Researcher: An arginine on a helix, with more arginines and a group of aromatic side chains nearby, marks this site on bacterial holo-[acyl-carrier-protein] synthase. The binder is a nanobody, numbered sequentially along its chain.

The target sequence is: MPVVGVGTDVADVARFARLLERGGQRFLERWFRPTEVEWLNTKKARARHTAAQFAAKEAALKAVRVPDLGPVRWREIEITHGLHGSPGVVVHGSVRELADAAGVSDFHLALWHDDRVATATVVAVSEPARQLP

The starting nanobody is: QVQLQESGGGLVQAGGSLRLSCTASGRTFSDLSMGWFRQAPGKEREFVATVLWDGDDPDYADSVKGRFTISRDNAKNTVYLQMNSLKPEDTAVYYCAAGWTPGSKYPSKYRYWGQGTQVTVSS

Predicted complex (target, then binder):
Amino acid sequence: MPVVGVGTDVADVARFARLLERGGQRFLERWFRPTEVEWLNTKKARARHTAAQFAAKEAALKAVRVPDLGPVRWREIEITHGLHGSPGVVVHGSVRELADAAGVSDFHLALWHDDRVATATVVAVSEPARQLP
Amino acid sequence: QVQLQESGGGLVQAGGSLRLSCTASGRTFSDLSMGWFRQAPGKEREFVATVLWDGDDPDYADSVKGRFTISRDNAKNTVYLQMNSLKPEDTAVYYCAAGWTPGSKYPSKYRYWGQGTQVTVSS
């Protein structure tokens, strides 16, 4: 599958811990879809996972390589957890339109985090040229 | 797009104080995290301070903690850097930065940058 772009990002876990302490569910709802909020609320180390999920959204946006769009609709970049908990990226709305225009058909996501930092790497790929029979 | 304009730089004696301002264009200032970075000649750009969109949770580089204060006035679309007890090593071009994510010490979190304002601290 041809690579359209690669994005990486890093987030400060302590900063997200303070954001969660201050804003609670309202903070999460600003950046995350209901399914993402529900998943995050199941985590004991919620700050680490929140930081990682946010870094993943940033990395995905970078991997699409779109120009400055103004305020990013962060809820349109969904981080999913599939079978066996593997992380993935699904884009919606205007972000999906931009990804489609850039030729992106799929995303691959890798995450890492500890108590200090969270990192994410996203590879955006296109469909092979032979998808037509 | 957001445009940023710094002001308030200048020449000041060591031990003195200076207040930088950065005014943002656009109606979305209250959605932005704001930060200050600086770059001395021959050095890489370094983090100075950051503050969230609502003025809360400021964070500072270790080299400026206790001396510098970041604040913002969302009604005026302006972020400030109050610099006290200035030292010659604080001499640099100071840049205002803005981003759509929770701000941090990482320059990559900031999408928009001002042109910079020179601060010179004489001994």
């Amino acid at each position: 599958m041809p690579v359209v772009g690669v994005g990486t990002d890093v987030a400060d876990v302590a900063r997200f811990a303070r954001l969660l302490e201050r804003g609670g569910q309202r903070f999460l709802e600003r950046w995350f879809r209901p399914t993402e909020v529900e998943w995050l609320n199941t985590k004991k180390a919620r700050a680490r996972h929140t930081a990682a999920q946010f870094a993943a959204k940033e990395a995905a946006l970078k991997a699409v390589r779109v120009p400055d769009l103004g305020p990013v609709r962060w809820r349109e970049i969904e981080i999913t957890h599939g079978l066996h908990g593997s992380p993935g990226v699904v884009v919606h709305g205007s972000v999906r339109e931009l990804a489609d225009a850039a030729g992106v058909s799929d995303f691959h996501l890798a995450l890492w985090h500890d108590d200090r930092v969270a990192t994410a790497t996203v590879v955006a790929v296109s469909e092979p040229a032979r998808q037509l029979p | 797009q957001v445009q940023l304009q710094e002001s308030g730089g200048g020449l000041v004696q060591a031990g003195g104080s200076l207040r930088l301002s950065c005014t943002a264009s656009g109606r979305t200032f209250s959605d932005l995290s704001m930060g200050w970075f600086r770059q001395a000649p021959g050095k890489e750009r370094e983090f100075v301070a950051t503050v969230l969109w609502d003025g809360d949770d400021p964070d500072y580089a270790d080299s400026v903690k206790g001396r510098f204060t970041i604040s913002r006035d969302n009604a005026k679309n302006t972020v400030y850097l109050q610099m006290n007890s200035l030292k010659p090593e604080d001499t640099a071009v100071y840049y205002c930065a803005a981003g759509w994510t929770p701000g941090s010490k990482y320059p990559s979190k900031y999408r928009y940058w001002g042109q910079g304002t020179q601060v010179t601290v004489s001994s």

Modeller: That arginine is the target's R15. The structures and all effects on binding are computed predictions, not measurements. Every replacement is in the binder, and each variant is compared with the baseline, the best design up to that point.

Researcher: What does D56→T do in CDR2?

Modeller: It is predicted to be neutral. The aspartate forms a salt bridge with the target's R22, while threonine offers a hydrogen bond and keeps the packing. A charge seems unnecessary here, and the baseline stays.

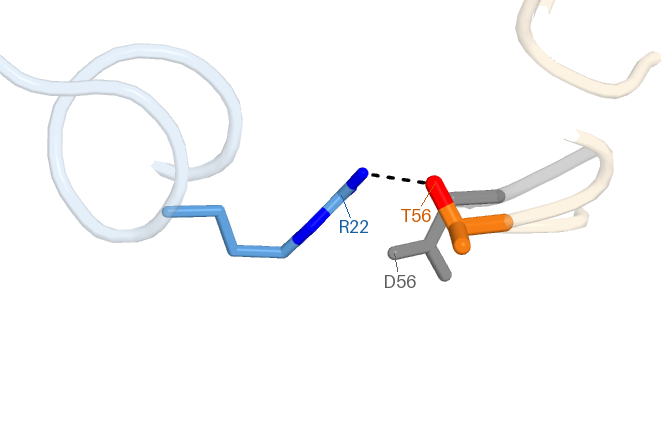
D56→T is shown beside R22, with the old side chain in gray, the new one in orange and target residues in blue. In every panel, a dashed line is a polar contact in that particular model; only those that persist from model to model count as bonds in the text.

Researcher: And P102→R in CDR3?

Modeller: Predicted binding is much weaker. The proline nestles among the target's F16, L19, W31 and F54, whereas the arginine variant cannot be placed reliably. A long, charged side chain probably suits that hydrophobic pocket poorly.

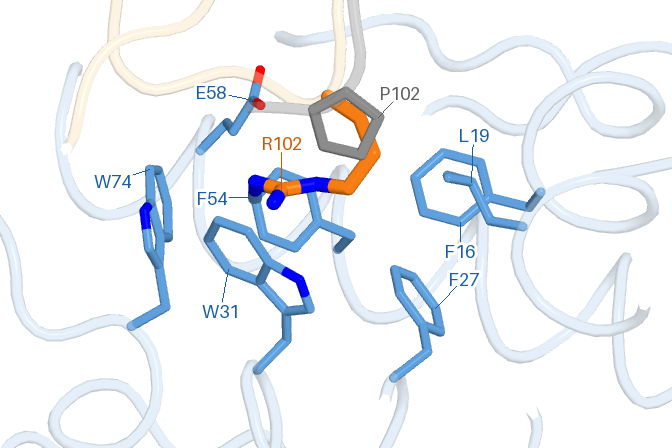
P102→R is shown among the target's F16, L19, W31 and F54.

Researcher: What about its neighbour, T101→G?

Modeller: This scores far above the baseline and replaces it. Threonine packs against the target's F54, E58 and W74 and hydrogen-bonds to E58; glycine only grazes W31, F54 and W74. Elsewhere, the binder's D31 reaches target P71, and its D54 and D56 switch salt bridges from target R22 to R26. Losing local contacts hardly explains a gain, but glycine's small size and flexibility may let the loops settle better.

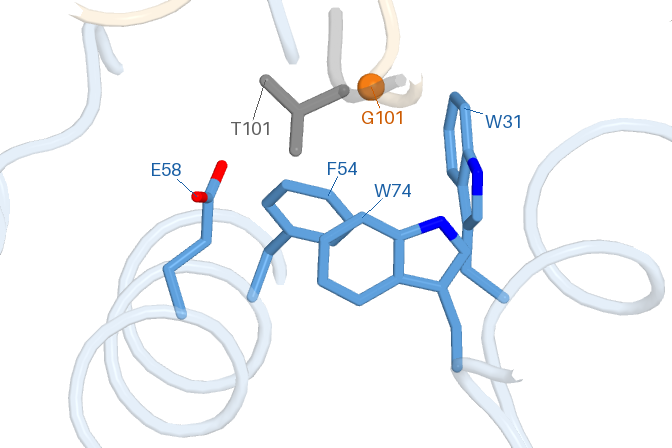
T101→G is shown with the target's W31, F54, E58 and W74.

Researcher: How does P58→A + G101→D fare, across CDR2 and CDR3?

Modeller: It ranks much lower. The aspartate touches the target's F54 but brings a negative charge close to its E58. Alanine loses the backbone hydrogen bond that the binder's P58 makes to target R22. Repulsion is a plausible cause, though the two effects are not separated.

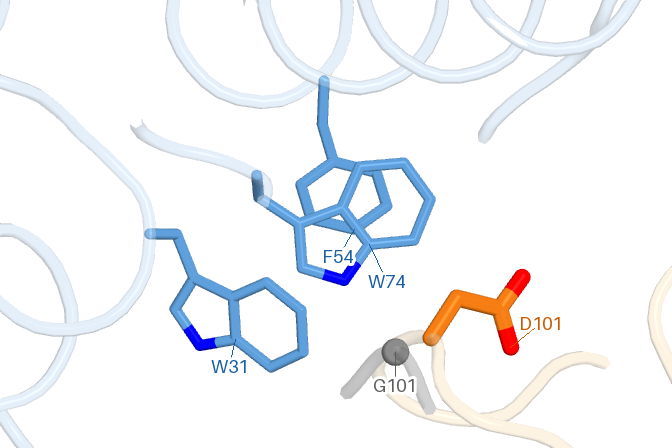
G101→D is shown near the target's W31, F54 and W74.

Researcher: Take T28→M + Y112→L, in CDR1 and CDR3.

Modeller: The pair is expected to reduce affinity. Methionine extends the threonine's contact with target P71 to G70. Leucine, however, keeps neither the tyrosine's packing nor its hydrogen bond with target D68. That loss may outweigh the added contact, but neither replacement appears alone.

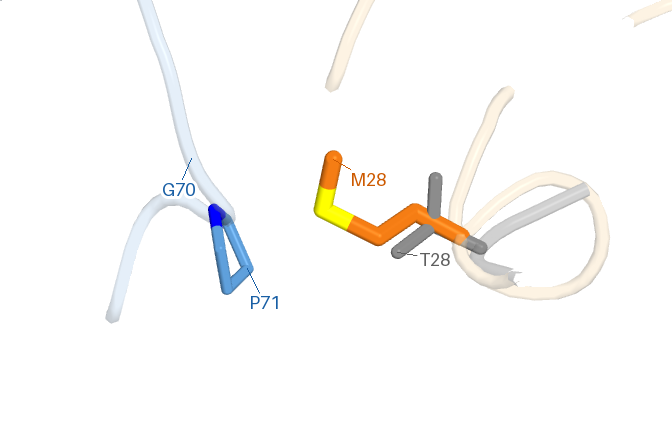
T28→M is shown beside the target's G70 and P71.

Researcher: What happens with Y106→F in CDR3?

Modeller: It scores level with the baseline, which stays. Tyrosine lies against V10 and D12 on a target strand, and phenylalanine covers both, plus A11. The hydroxyl appears dispensable when the ring remains.

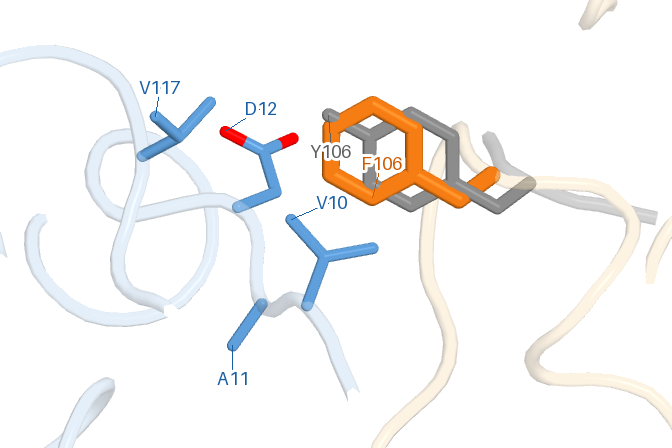
Y106→F is shown against the target's V10, A11, D12 and V117.

Researcher: And D59→S in CDR2?

Modeller: Predicted binding is weaker. In the baseline, the aspartate packs against the target's R15 and R18 and forms salt bridges with both. Serine manages only a hydrogen bond to R18. Nearby binder aspartates gain salt bridges, but apparently cannot make up for a charge placed by two arginines.

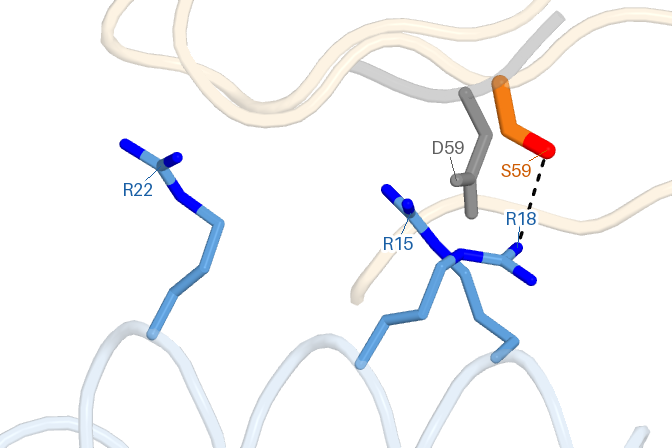
D59→S is shown with the target's R15, R18 and R22.

Researcher: Staying in that loop, what about T50→R + D57→M?

Modeller: Together they are predicted to be strongly deleterious. T50 only brushes the target's R15, while arginine there puts positive charge beside R15 and R18. Methionine retains hydrophobic contact but gives up the aspartate's salt bridges to target R22 and R26 and its backbone hydrogen bond to R15. Both make the loop less complementary to a positive surface, so either could be responsible.

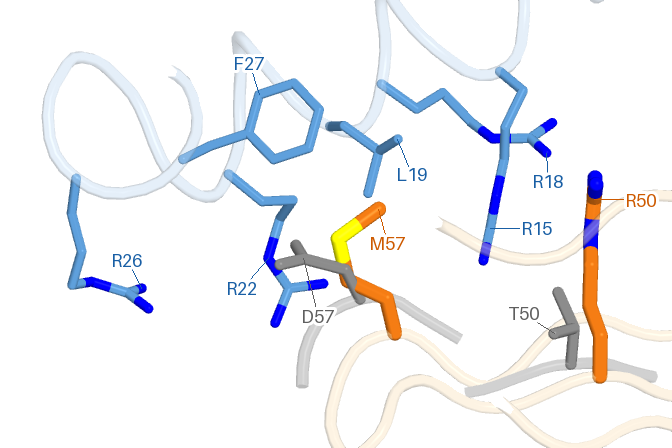
T50→R + D57→M is shown with the target's R15, R18, L19, R22, R26 and F27.

Researcher: What does P58→T do by itself?

Modeller: Predicted binding is essentially unchanged, so it is not kept. The backbone hydrogen bond to target R22 disappears, leaving slight contact with R15, while the binder's K105 gains a salt bridge to target D12. Proline looks replaceable, which points toward G101→D as the problem in that earlier pair, although alanine is not threonine.

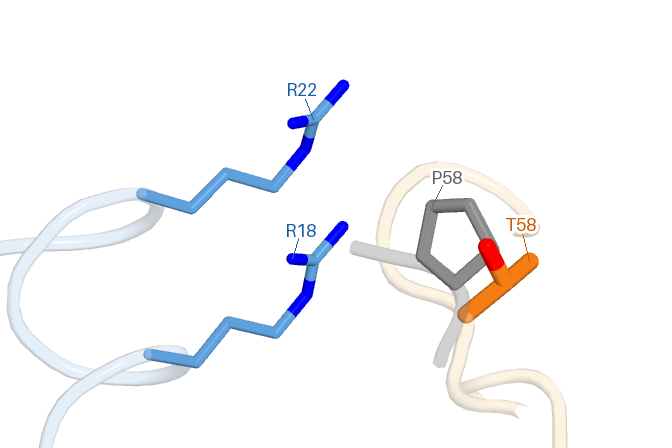
P58→T is shown near the target's R18 and R22.

Researcher: How about L52→Q + P102→L, in CDR2 and CDR3?

Modeller: That variant scores far below the baseline. Glutamine loses the packing of L52 against the target's L19 and F27. Leucine at 102 still occupies the hydrophobic pocket and even reaches F27, but the backbone hydrogen bond to target R15 is gone. Proline's compact shape may matter as well as its hydrophobicity, though the loss at 52 could account for the result.

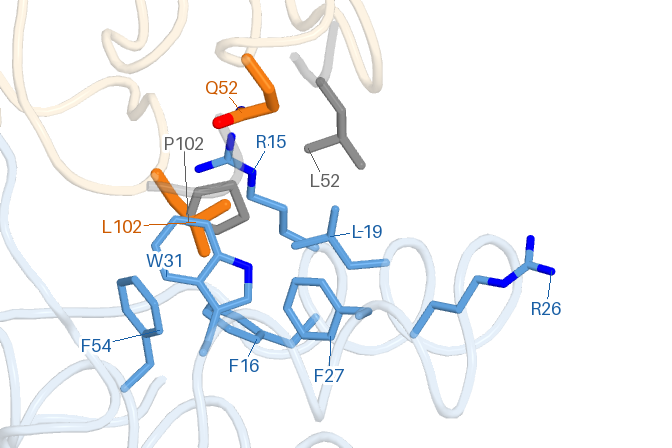
L52→Q + P102→L is shown with the target's R15, F16, L19, F27, W31 and F54.

Researcher: And S30→L + G101→K, in CDR1 and CDR3?

Modeller: They are expected to reduce affinity sharply. The serine has only marginal contact with target R30, as the glycine does with the aromatic pocket. The variant has no dependable binding pose, so its contacts cannot be read. Crowding at 101 would fit glycine's advantage over threonine, but the leucine may contribute.

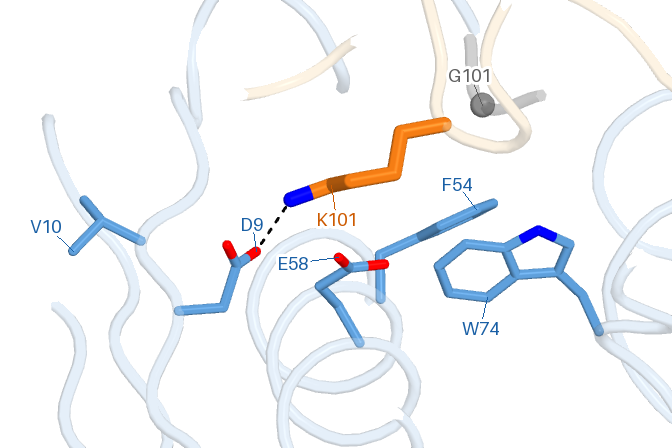
G101→K is shown with the target's D9, V10, F54, E58 and W74.

Researcher: What about phenylalanine in both CDR2 and CDR3, L52→F + W100→F?

Modeller: It ranks far lower, and its placement is also uncertain. The binder's W100 lies along the target's G70, P71 and V72, hydrogen-bonding to the G70 backbone and, through its own backbone, to W74. Phenylalanine is smaller and lacks the indole's hydrogen bond donor. At 52 it may be too bulky for the space by target L19 and F27. Neither explanation is isolated.

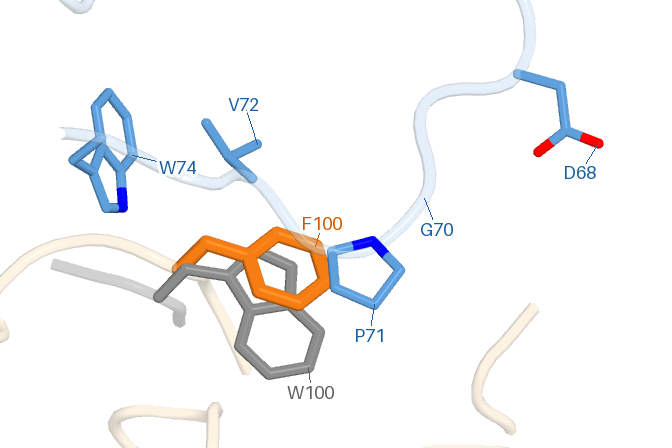
W100→F is shown beside the target's D68, G70, P71, V72 and W74.

Researcher: What does L52→D do alone?

Modeller: It is predicted to be deleterious. Aspartate gains a salt bridge with the target's R15 but abandons the leucine's packing on L19 and F27. Even among arginines, this position seems more useful for covering hydrophobic surface than for pairing charges.

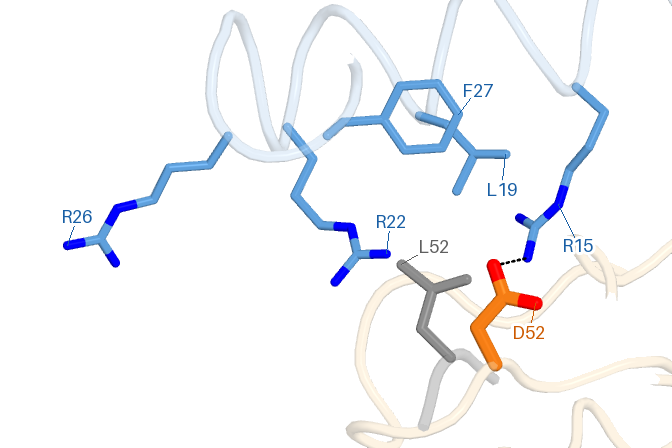
L52→D is shown with the target's R15, L19, R22, R26 and F27.

Researcher: How does D59→Q + Y106→L compare?

Modeller: It scores below the baseline. Glutamine loses the salt bridges to target R15 and R18, and leucine only skims target V10, where the ring covered V10 and D12. The outcome agrees with the cost of removing the charge in D59→S, so it does not establish that 106 must be aromatic.

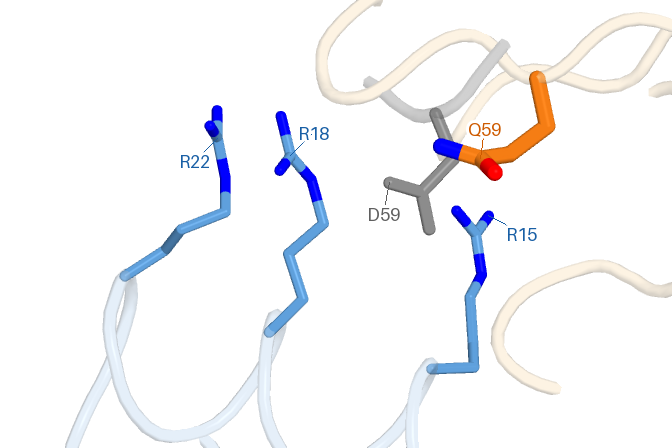
D59→Q is shown near the target's R15, R18 and R22.

Researcher: Take D31→T + D56→Y, in CDR1 and CDR2.

Modeller: Predicted binding is far weaker. The binder's D31 has a salt bridge and a backbone hydrogen bond with target R30 and packs against P71; threonine keeps just a faint contact with R30. Tyrosine loses the salt bridge from 56 to target R26 and hardly meets R22. Since 56 tolerated losing its charge earlier, the change at 31 or tyrosine's bulk is the likelier cause.

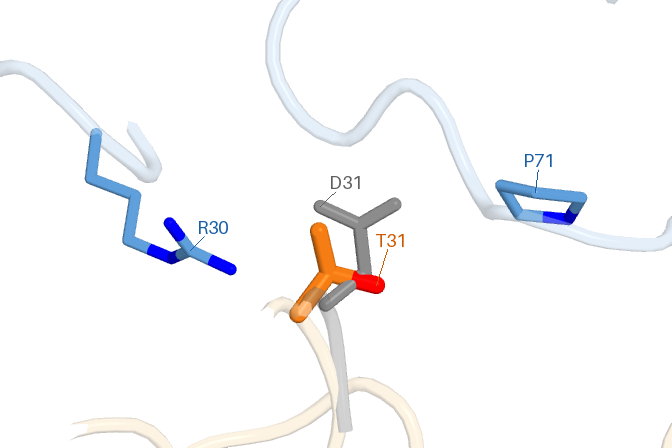
D31→T is shown with the target's R30 and P71.

Researcher: And K109→R in CDR3?

Modeller: This ranks lower. Lysine forms salt bridges with both D9 and E58 of the target and hydrogen-bonds to the V10 backbone. Arginine keeps the D9 and V10 interactions and touches target F54, but loses E58. The charge is the same, so lysine's smaller tip probably fits better between the two acids.

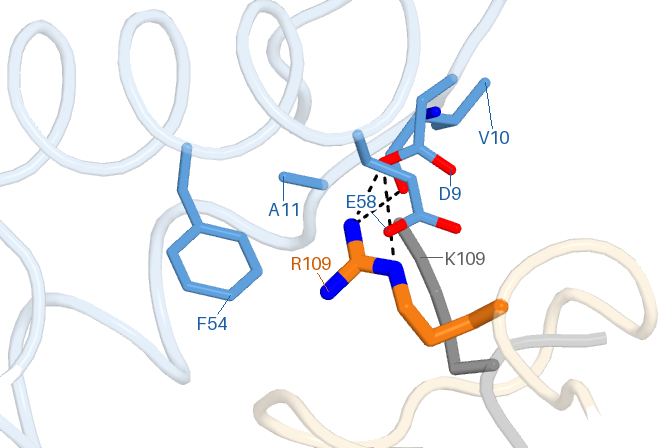
K109→R is shown with the target's D9, V10, A11, F54 and E58.

Researcher: What about S30→T + D54→E, in CDR1 and CDR2?

Modeller: The combination is predicted to be neutral and is not carried forward. Threonine, like serine, only grazes target R30. Glutamate finds no lasting partner, and the binder's 54 and 57 both lose their salt bridges to target R26. Those bridges appear to add little.

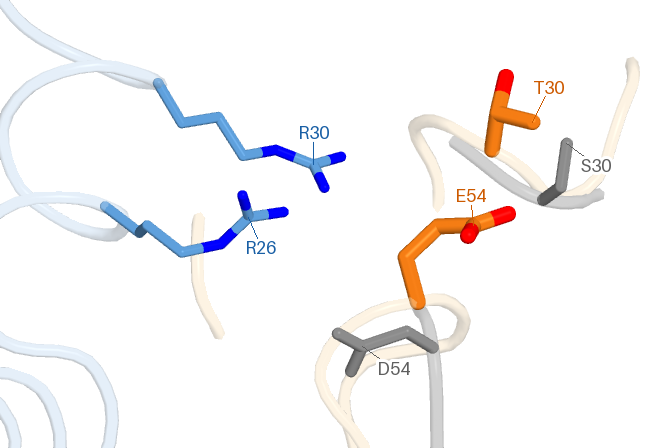
S30→T + D54→E is shown near the target's R26 and R30.

Researcher: And W53→A + D56→T in CDR2?

Modeller: This is expected to enhance affinity, and it becomes the baseline. The tryptophan packs against the target's F27, R30 and W31, whereas alanine scarcely reaches R30. Threonine has no stable partner, and salt bridges to target R26 and R30 disappear. These losses do not explain the gain. D56→T was neutral alone, hinting that removing the tryptophan's bulk helps, but that comparison preceded T101→G, so the credit stays with the pair.

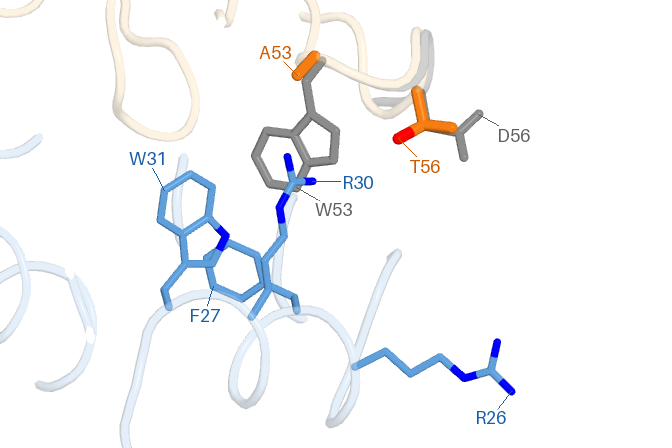
W53→A + D56→T is shown with the target's R26, F27, R30 and W31.

Researcher: Which design comes out best overall?

Modeller: The one carrying W53→A + D56→T + T101→G. It ranks far above the start, and its interface is predicted with confidence.

Its sequence is: QVQLQESGGGLVQAGGSLRLSCTASGRTFSDLSMGWFRQAPGKEREFVATVLADGTDPDYADSVKGRFTISRDNAKNTVYLQMNSLKPEDTAVYYCAAGWGPGSKYPSKYRYWGQGTQVTVSS

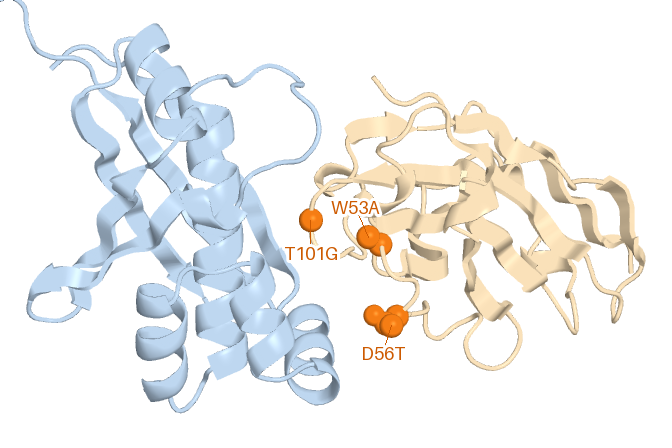
The final complex is shown with the target in pale blue, the binder in pale orange and the side chains that differ from the start as orange spheres.

Researcher: So what does this target want from a binder?

Modeller: The predictions favor a CDR3 with glycine at 101 and proline at 102, the proline seated among the target's F16, L19, W31 and F54. They favor lysine at 109 between target D9 and E58, and accept either tyrosine or phenylalanine at 106. The binder's W100 along target G70 to V72, Y112 at target D68 and D31 at target P71 look worth keeping, though each was changed only in a pair.

In CDR2, they favor leucine at 52 against target L19 and aspartate at 59 facing R15 and R18, probably supported by aspartate at 57 near R22. Binder positions 54, 56 and 58 tolerate modest changes, and 53 needs no large ring.

They argue against arginine at 102 or 109, a charge at 52 and removing the charge at 59. With less certainty, they also disfavor large or charged side chains at 101 and positive charge beside the target's arginines. Extra contacts alone are a poor guide here, since both predicted gains come with smaller side chains.